# A nanobody against a molluscan UspA domain

A phenylalanine in a target loop marks this binding site, next to a helix that carries both leucines and acidic side chains. The target is a UspA domain-containing protein from a mollusc, and the binder is a 119-residue nanobody. Nothing here is measured in a lab: structures and outcomes alike are computed.

Target sequence: MARADASRVVALAIDESEHSDNAFHWYCDHIHKHGDYLLLIHIPESYDFTMASPAVVEQLLKELEERVDNLEKKYRDRLLNKRISGKFRTACGKPGEKIVSIAREEGATLIITGTRGLGKFRRTIMGSVSDYIVHHASVPVLVCRWKQKDDTKS

Starting nanobody: EVQLLESGGGLVQPGGSLRLSCAASGRTDTILFMAWFRQAPGKERELVSEIFWDGSTNYADSVKGRFTISRDNSKNTLYLQMNSLKPEDTAVYYCNASALGGSKRRDYWGQGTLVTVSS

Backbone model:
Amino acid sequence: MARADASRVVALAIDESEHSDNAFHWYCDHIHKHGDYLLLIHIPESYDFTMASPAVVEQLLKELEERVDNLEKKYRDRLLNKRISGKFRTACGKPGEKIVSIAREEGATLIITGTRGLGKFRRTIMGSVSDYIVHHASVPVLVCRWKQKDDTKS
Amino acid sequence: EVQLLESGGGLVQPGGSLRLSCAASGRTDTILFMAWFRQAPGKERELVSEIFWDGSTNYADSVKGRFTISRDNSKNTLYLQMNSLKPEDTAVYYCNASALGGSKRRDYWGQGTLVTVSS
């Protein structure tokens, strides 16, 4: 099903964390409607390239490419297994801002995000990304929480 | 799916200045960095300067202090301010963007703009 034919476009913010896994499965189990188009949005963590040697820059860019590639393949397989139409979008910049702007650009009518956020290096600012999305999105926002006994996991 | 269009090249005397522009269009929000390269006749293409999505920059030693790279994200336009130009700066200048196309990094190039420095 092409996006133009979808009855609803749902944006789901994803990263490599288990919180993202839980949000995807929760969407599939509890929110999904036949004919949904799932817009998977990933904003990779920014690297500091200041004073980095050409070799270090290339190493960091290759690492980024591998992480993004692995994440896209993971979710592409998930979409196929669940028979859900969708696509993967990535952008570079501030996560909250880019998630909102991409969702608006693609016509999403719902944004779903997790509680522990969108990167392993950002656990102390996870609330700021969710807060930005909640305060700046022009569509409903669902913050998917999965309470666990040990919140130190990311 | 990134398109790049350079402008601003021309003929200038030694010591003069030029400002190159590169308009980017398409999926510009996936750009990891943009760069200027140049290729003089009979020589290999070489990096002149680059700017990353966090705003950090690098310059070739031969242009440090004379050239300034900048980017206006609101216009998706890359600039190269070239001052104190030398005959050795004569080359075709190419705009380059490295972006994530889906999961893989890809390079995009403009057609080039000629800069000639001669008396």
């Amino acid at each position: 099903m092409a996006r133009a034919d979808a009855s609803r476009v749902v944006a789901l913010a994803i990263d490599e964390s288990e919180h993202s896994d839980n949000a995807f499965h929760w969407y599939c189990d509890h929110i999904h409607k036949h004919g949904d188009y799932l817009l998977l949005i990933h904003i990779p963590e920014s690297y500091d390239f200041t004073m980095a040697s050409p070799a270090v820059v290339e190493q960091l860019l290759k690492e980024l490419e591998e992480r993004v590639d692995n994440l896209e393949k993971k979710y592409r397989d998930r979409l196929l297994n669940k028979r859900i139409s969708g696509k993967f979008r990535t952008a570079c910049g501030k996560p909250g801002e880019k998630i909102v702007s991409i969702a608006r650009e693609e016509g999403a009518t719902l944004i779903i995000t997790g509680t522990r956020g969108l990167g392993k290096f950002r656990r102390t600012i996870m609330g700021s990304v969710s807060d930005y999305i909640v305060h700046h999105a022009s569509v409903p926002v669902l913050v998917c929480r999965w309470k666990q006994k040990d919140d130190t996991k990311s | 799916e990134v398109q790049l269009l350079e402008s601003g090249g021309g003929l200038v005397q030694p010591g003069g200045s030029l400002r190159l522009s590169c308009a980017a269009s398409g999926r510009t929000d996936t750009i990891l960095f943009m760069a200027w390269f140049r290729q003089a006749p009979g020589k290999e293409r070489e990096l002149v300067s680059e700017i990353f999505w966090d705003g950090s920059t690098n310059y070739a030693d031969s242009v440090k202090g004379r050239f300034t790279i900048s980017r206006d994200n609101s216009k998706n336009t890359l600039y190269l301010q070239m001052n104190s130009l030398k005959p050795e700066d004569t080359a075709v200048y190419y705009c380059n963007a490295s972006a994530l196309g889906g999961s893989k990094r890809r390079d995009y190039w403009g057609q080039g703009t000629l800069v000639t420095v001669s008396s």

Numbering runs sequentially along each chain rather than by an antibody scheme. Each step makes substitutions in the parent, the best nanobody so far, and is compared with it.

## The aromatic residues of CDR1 and CDR2

Is p.Phe33Val likely to gain or lose affinity? It is predicted to gain, and becomes the parent. In CDR1, Phe33 rests against target Leu61, which the smaller valine only grazes. Less contact does not itself explain a gain, but the ring may be too bulky here.

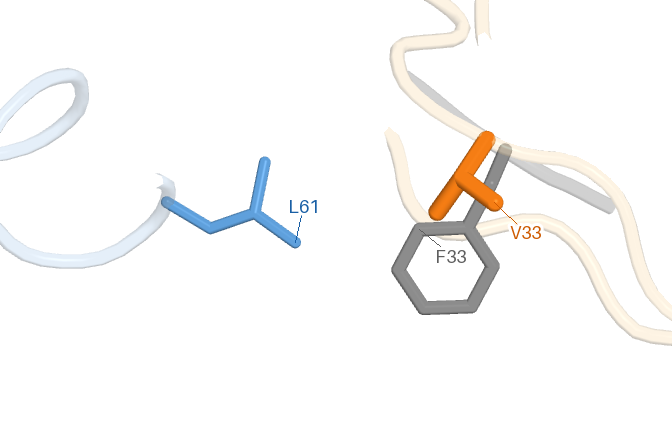
p.Phe33Val near target Leu61, with the old side chain gray, the new one orange and target residues blue. Here and below, any dashes link polar atoms that lie close in one sampled model; only those that persist from model to model count as bonds in the text.

If we swap in p.Trp53Phe, does the binder hold on any differently? Not really, by prediction, so the parent stays. Phenylalanine keeps this CDR2 position against target Ser46, Leu64 and Cys92, but gives up tryptophan's hydrogen bond to Ser46 and its contacts with Tyr47 and Phe49. Binder Leu100 gains contact with target Glu65. The smaller ring seems sufficient.

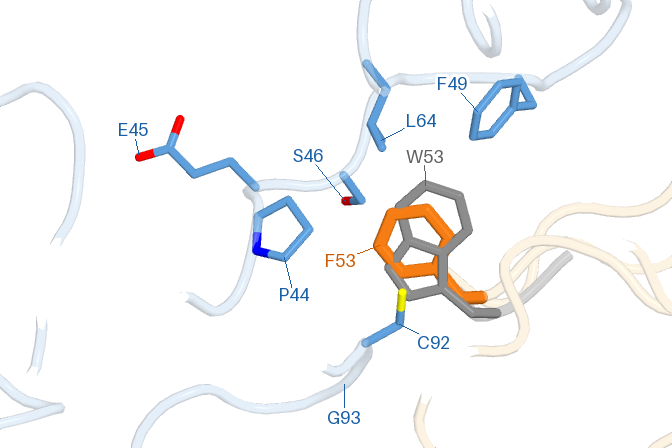
p.Trp53Phe among target residues including Ser46, Phe49, Leu64 and Cys92.

## CDR3 and the edge of CDR1

Does p.Arg27Ser + p.Gly102Arg enhance binding? No, predicted binding falls sharply, and no reliable complex emerges. In the parent, Arg27 of CDR1 lies against target Arg89, while Gly102 of CDR3 skims target Val68, Glu72 and Thr90. Arginine may not fit in glycine's place, though either substitution could be responsible.

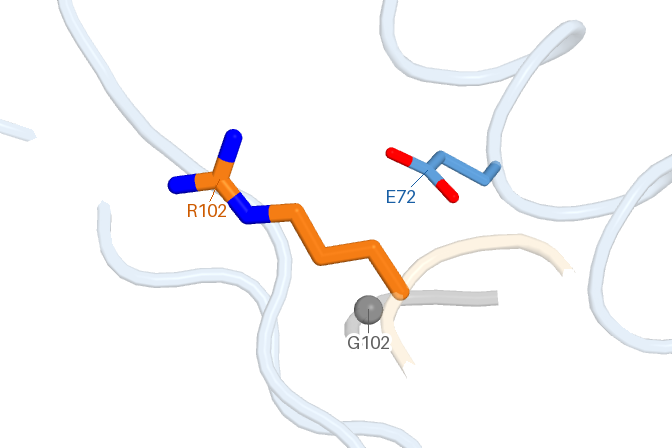
p.Gly102Arg near target Glu72.

Is p.Arg27Trp + p.Arg105Asp an improvement over the parent? No, it is modelled as far worse, with no dependable placement. Besides replacing Arg27, it removes a CDR3 arginine that forms a salt bridge with target Glu58 and lies along Leu61 and Glu65. Aspartate would plausibly repel those glutamates, but its effect is not isolated.

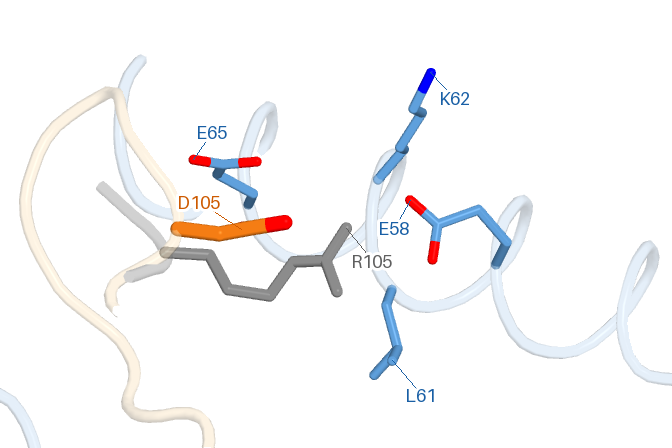
p.Arg105Asp laid onto the parent's pose, near target Glu58, Leu61, Lys62 and Glu65.

Is p.Ser103Tyr affinity-enhancing, affinity-reducing or neutral? Strongly affinity-reducing, the prediction says, and the binding position becomes uncertain. Ser103 of CDR3 sits against target Val68 and hydrogen-bonds to Asp69 and Glu72. Tyrosine also has a hydroxyl, but its ring probably holds it too far out to serve.

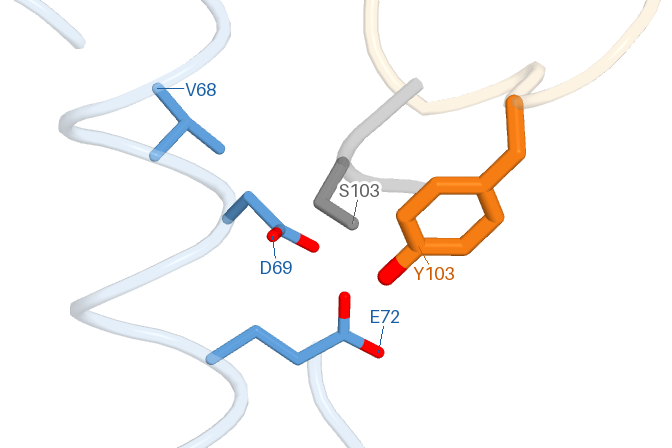
p.Ser103Tyr laid onto the parent's pose, near target Val68, Asp69 and Glu72.

Does p.Arg105Tyr weaken the interaction? Yes, greatly in the model, which finds no convincing arrangement. Tyrosine cannot reproduce the salt bridge to target Glu58. With Arg27 untouched this time, the result suggests that this parent depends on a positive charge facing the acidic helix.

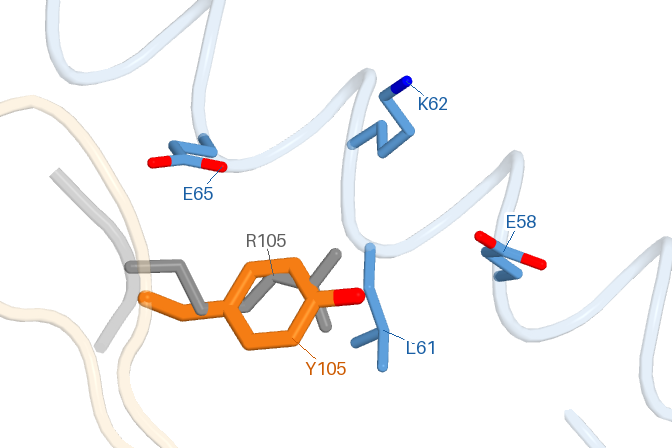
p.Arg105Tyr near target Glu58, Leu61, Lys62 and Glu65.

## The target's loop and helix

Is p.Ser56Met likely to gain or lose affinity? It is expected to lose, and its placement is unreliable. Ser56 of CDR2 touches target Phe49. Methionine often pairs well with aromatic rings, but there may be too little room here.

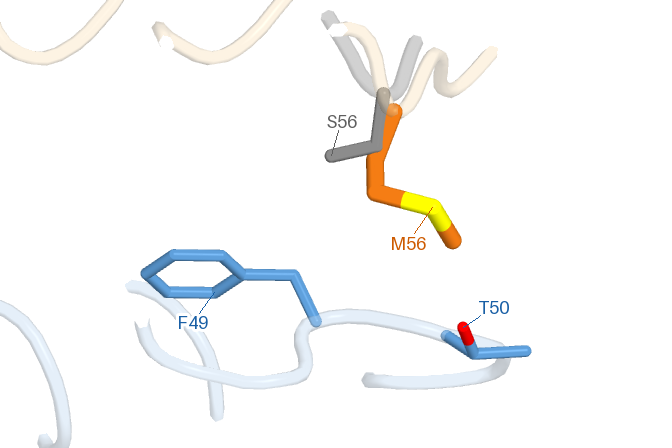
p.Ser56Met near target Phe49 and Thr50.

With p.Val33Arg swapped in, does the binder's hold change? Yes, it is predicted to hold on better, and this becomes the parent. Valine's faint touch on target Leu61 gives way to no steady contact, and binder Trp53 loses target Tyr47. The contacts do not explain the gain; longer-range attraction to the acidic helix might.

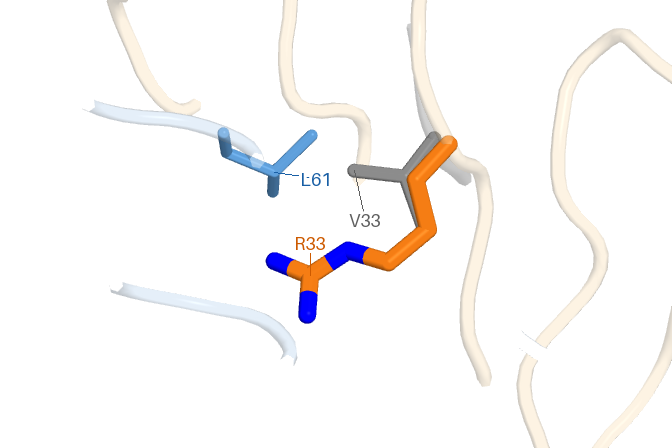
p.Val33Arg near target Leu61.

Does p.Asp107Arg enhance binding? Yes, by prediction, and it is carried forward. Asp107 of CDR3 has no steady partner, whereas arginine forms salt bridges with target Glu58 and Glu65, so the charge reversal appears to suit this surface. Its neighbors adjust: binder Arg105 gives up target Glu58, Leu61 and its backbone hydrogen bond to Glu65, while binder Arg33, Leu100 and Arg106 reach target Leu61, Pro44 and Glu65, respectively.

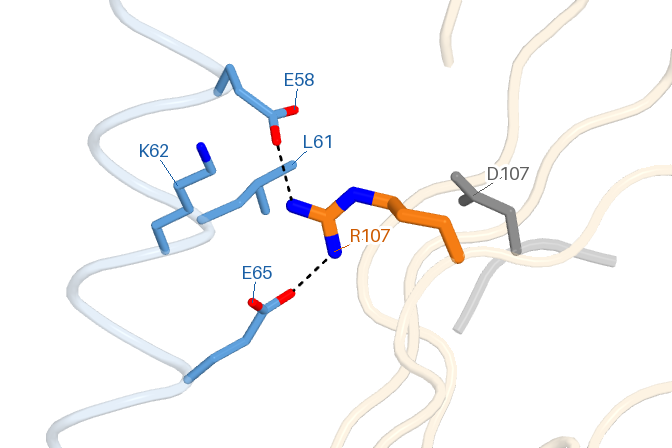
p.Asp107Arg near target Glu58, Leu61, Lys62 and Glu65.

Is p.Thr30Val + p.Arg33Trp an improvement? No, it is a large predicted setback, without a trustworthy complex. The parent's Thr30 brushes target Thr90 and Cys92, and its Arg33 lies on target Leu61. Trouble with tryptophan would fit the earlier gain from removing Phe33, though the valine may contribute.

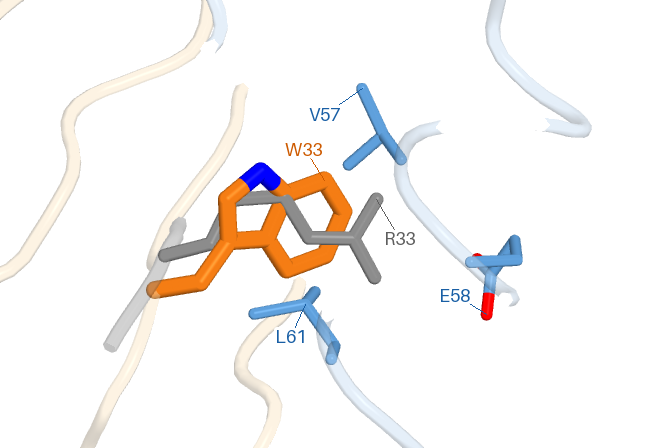
p.Arg33Trp near target Val57, Glu58 and Leu61.

How would p.Leu32Phe be classed? As affinity-reducing, in the model. Leu32 of CDR1 nestles among target Leu61, Leu64 and Cys92; phenylalanine keeps the leucines but trades Cys92 for Glu65. Binder Arg33 leaves Leu61, and binder Asp54 and Asn58 lose hydrogen bonds to target Ser46 and the Phe49 backbone. The larger side chain seems to disturb the surrounding fit.

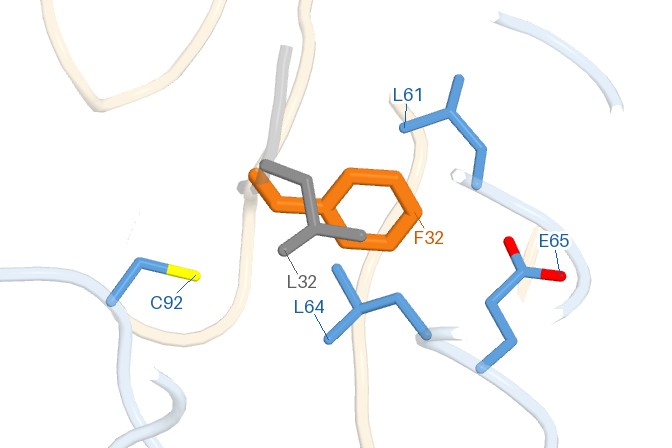
p.Leu32Phe among target Leu61, Leu64, Glu65 and Cys92.

Does p.Phe52Ile + p.Arg106Lys weaken the interaction? No, it is predicted to tighten, and both are kept. Isoleucine preserves CDR2's contacts with target Phe49 and Val57, while lysine in CDR3 retains the salt bridge to target Asp69 but not to Glu65. Binder Arg33 now pairs with target Glu58, and binder Leu47 and Glu50 meet target Pro54 and Val57, although Asp54 and Asn58 again lose their hydrogen bonds. The nanobody may settle more closely, but neither substitution can be credited alone.

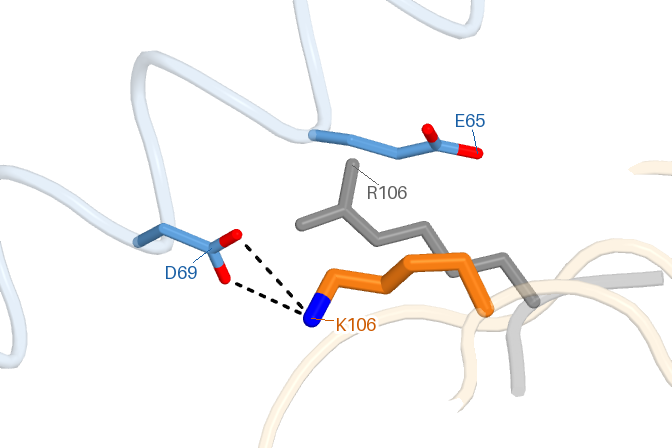
p.Arg106Lys near target Glu65 and Asp69.

## CDR1 beside the target's strand

Is p.Asp29Ala + p.Ser98Asn likely to gain or lose affinity? The prediction is a loss. Asp29 forms a salt bridge with target Arg89, touches Ala91 and shares a backbone hydrogen bond with Cys92; alanine keeps none of these. In CDR3, Asn98 turns serine's light contact with target Glu65 into a hydrogen bond, and binder Thr30 bonds to the target Thr90 backbone. These additions apparently fail to compensate.

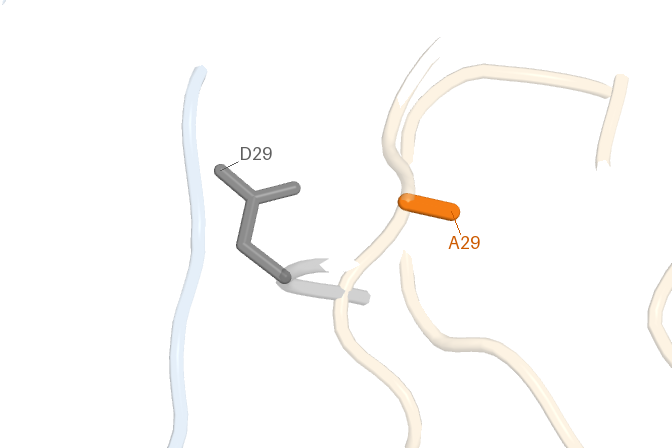
p.Asp29Ala with the parent laid onto the new pose, and no target residue close enough to draw.

If we swap in p.Asp29Glu + p.Lys106His, does the hold differ? Yes, it is modelled as stronger, giving a new parent. Glutamate preserves aspartate's contacts with target Arg89, Ala91 and Cys92. Histidine stays against target Glu65 and replaces lysine's salt bridge to Asp69 with a hydrogen bond. Binder Thr30 and Leu100 gain packing against target Thr90 and Cys92, which may account for the pair's advantage.

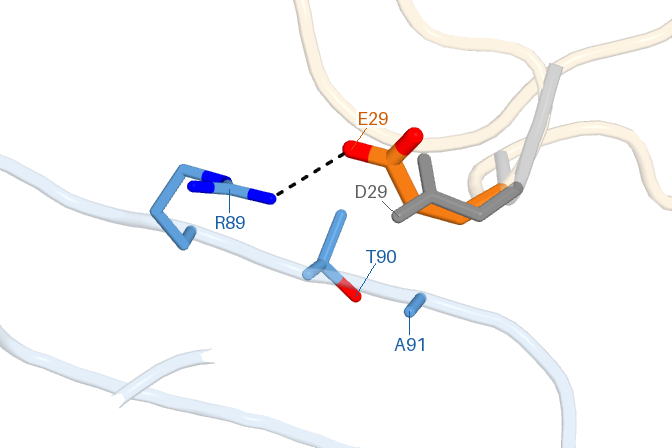
p.Asp29Glu beside target Arg89, Thr90 and Ala91.

Does p.Arg27Ser + p.Leu32Phe enhance binding? No, it reduces predicted binding. Serine escapes the like charges of target Lys87 and Arg89, but loses arginine's packing on Arg89 and salt bridge to Glu105. Phe32 adds contact with target Glu65, while binder Glu29 loses its backbone bond to target Cys92 and Arg33 its bridge to target Glu58. Phe32 is unfavorable alone in an earlier parent, so serine's share is unclear.

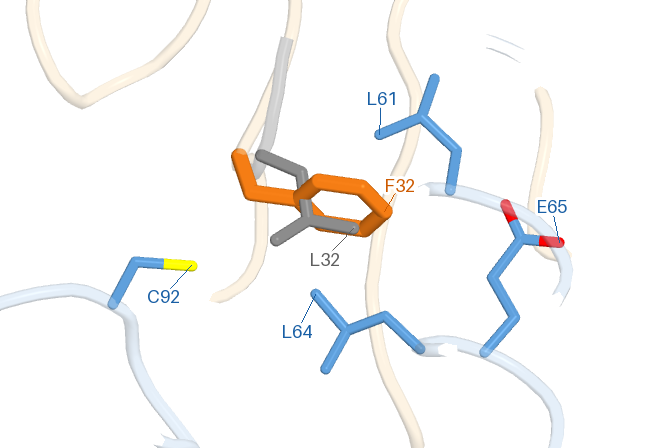
p.Leu32Phe near target Leu61, Leu64, Glu65 and Cys92.

## The strand and the Phe49 loop

Is p.Glu29Met + p.Ser56Ile an improvement over the parent? No, it is computed to be worse. Methionine, like alanine, loses hold of target Arg89, Ala91 and Cys92, even as binder Thr30 moves in. Isoleucine keeps target Phe49 and adds Thr50. Both the missing acid and the extra bulk echo earlier losses, so either may matter.

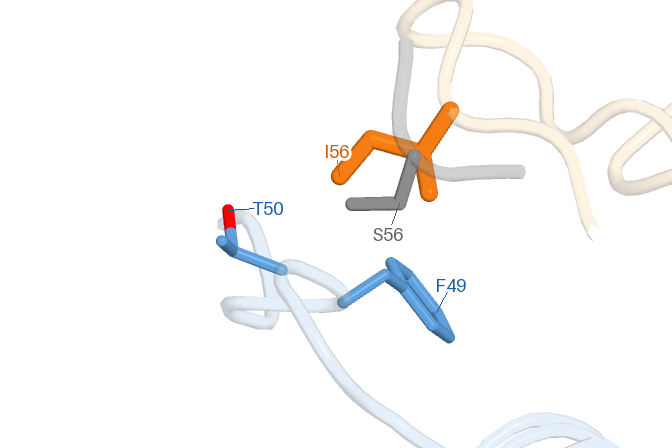
p.Ser56Ile beside target Phe49 and Thr50.

Is p.Asp54Val enhancing, reducing or neutral? Neutral by prediction, so the parent stays. Asp54 of CDR2 touches target Phe49 and hydrogen-bonds to its backbone, but sits near the like-charged Asp48. Valine only grazes target Ser46, and binder Ser56 loses Phe49. Relief from repulsion may offset the lost contacts.

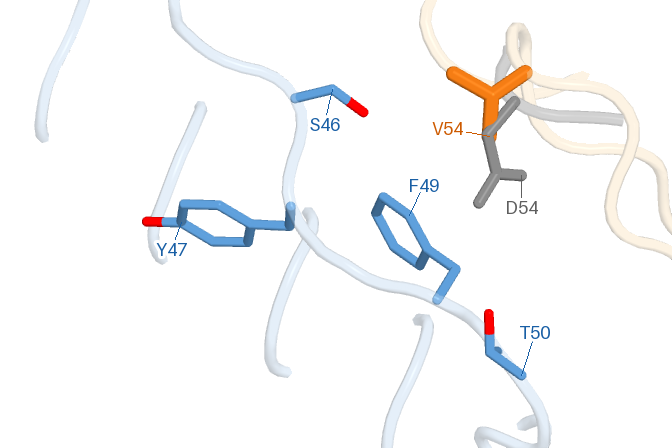
p.Asp54Val near target Ser46, Tyr47, Phe49 and Thr50.

## The whole interface

The best design carries p.Asp29Glu + p.Phe33Arg + p.Phe52Ile + p.Arg106His + p.Asp107Arg. It is predicted to bind far better than the start, with a confidently modelled interface.

Final nanobody: EVQLLESGGGLVQPGGSLRLSCAASGRTETILRMAWFRQAPGKERELVSEIIWDGSTNYADSVKGRFTISRDNSKNTLYLQMNSLKPEDTAVYYCNASALGGSKRHRYWGQGTLVTVSS

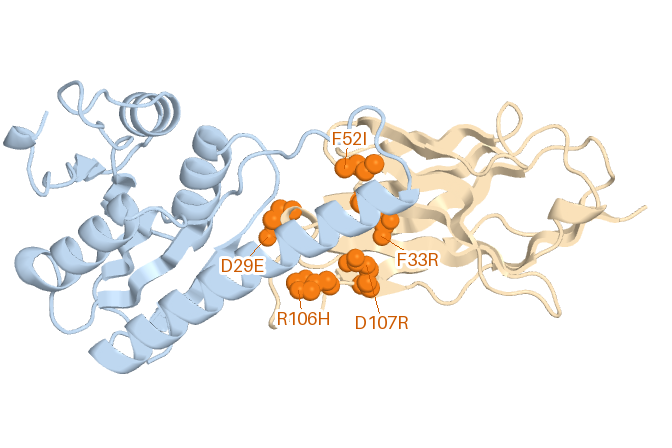
The final complex, with the target pale blue, the binder pale orange and side chains that differ from the start as orange spheres.

The predictions favor positive and polar side chains along the target's acidic helix: binder Arg33 and Arg107 facing Glu58, Arg107 also reaching Glu65, and His106 and a small Ser103 toward Asp69. Arg105 appears essential before Arg107 arrives, then loses its steady contacts. At the target's strand, they favor an acid at binder position 29, opposite Arg89.

Between these regions, the favored side chains are hydrophobic and mostly moderate in size. Binder Leu32, Leu100 and an aromatic ring at 53 cover target Leu64 and Cys92, while Ile52 meets target Phe49 and Val57. Position 54 tolerates either aspartate or valine.

The predictions argue against aromatic rings at binder positions 32, 33 and 103, and against enlarging Ser56 or removing positive charge opposite the helix. They also disfavor losing the acid at 29 or replacing Arg27, Thr30 or Gly102, though that evidence comes only from paired substitutions.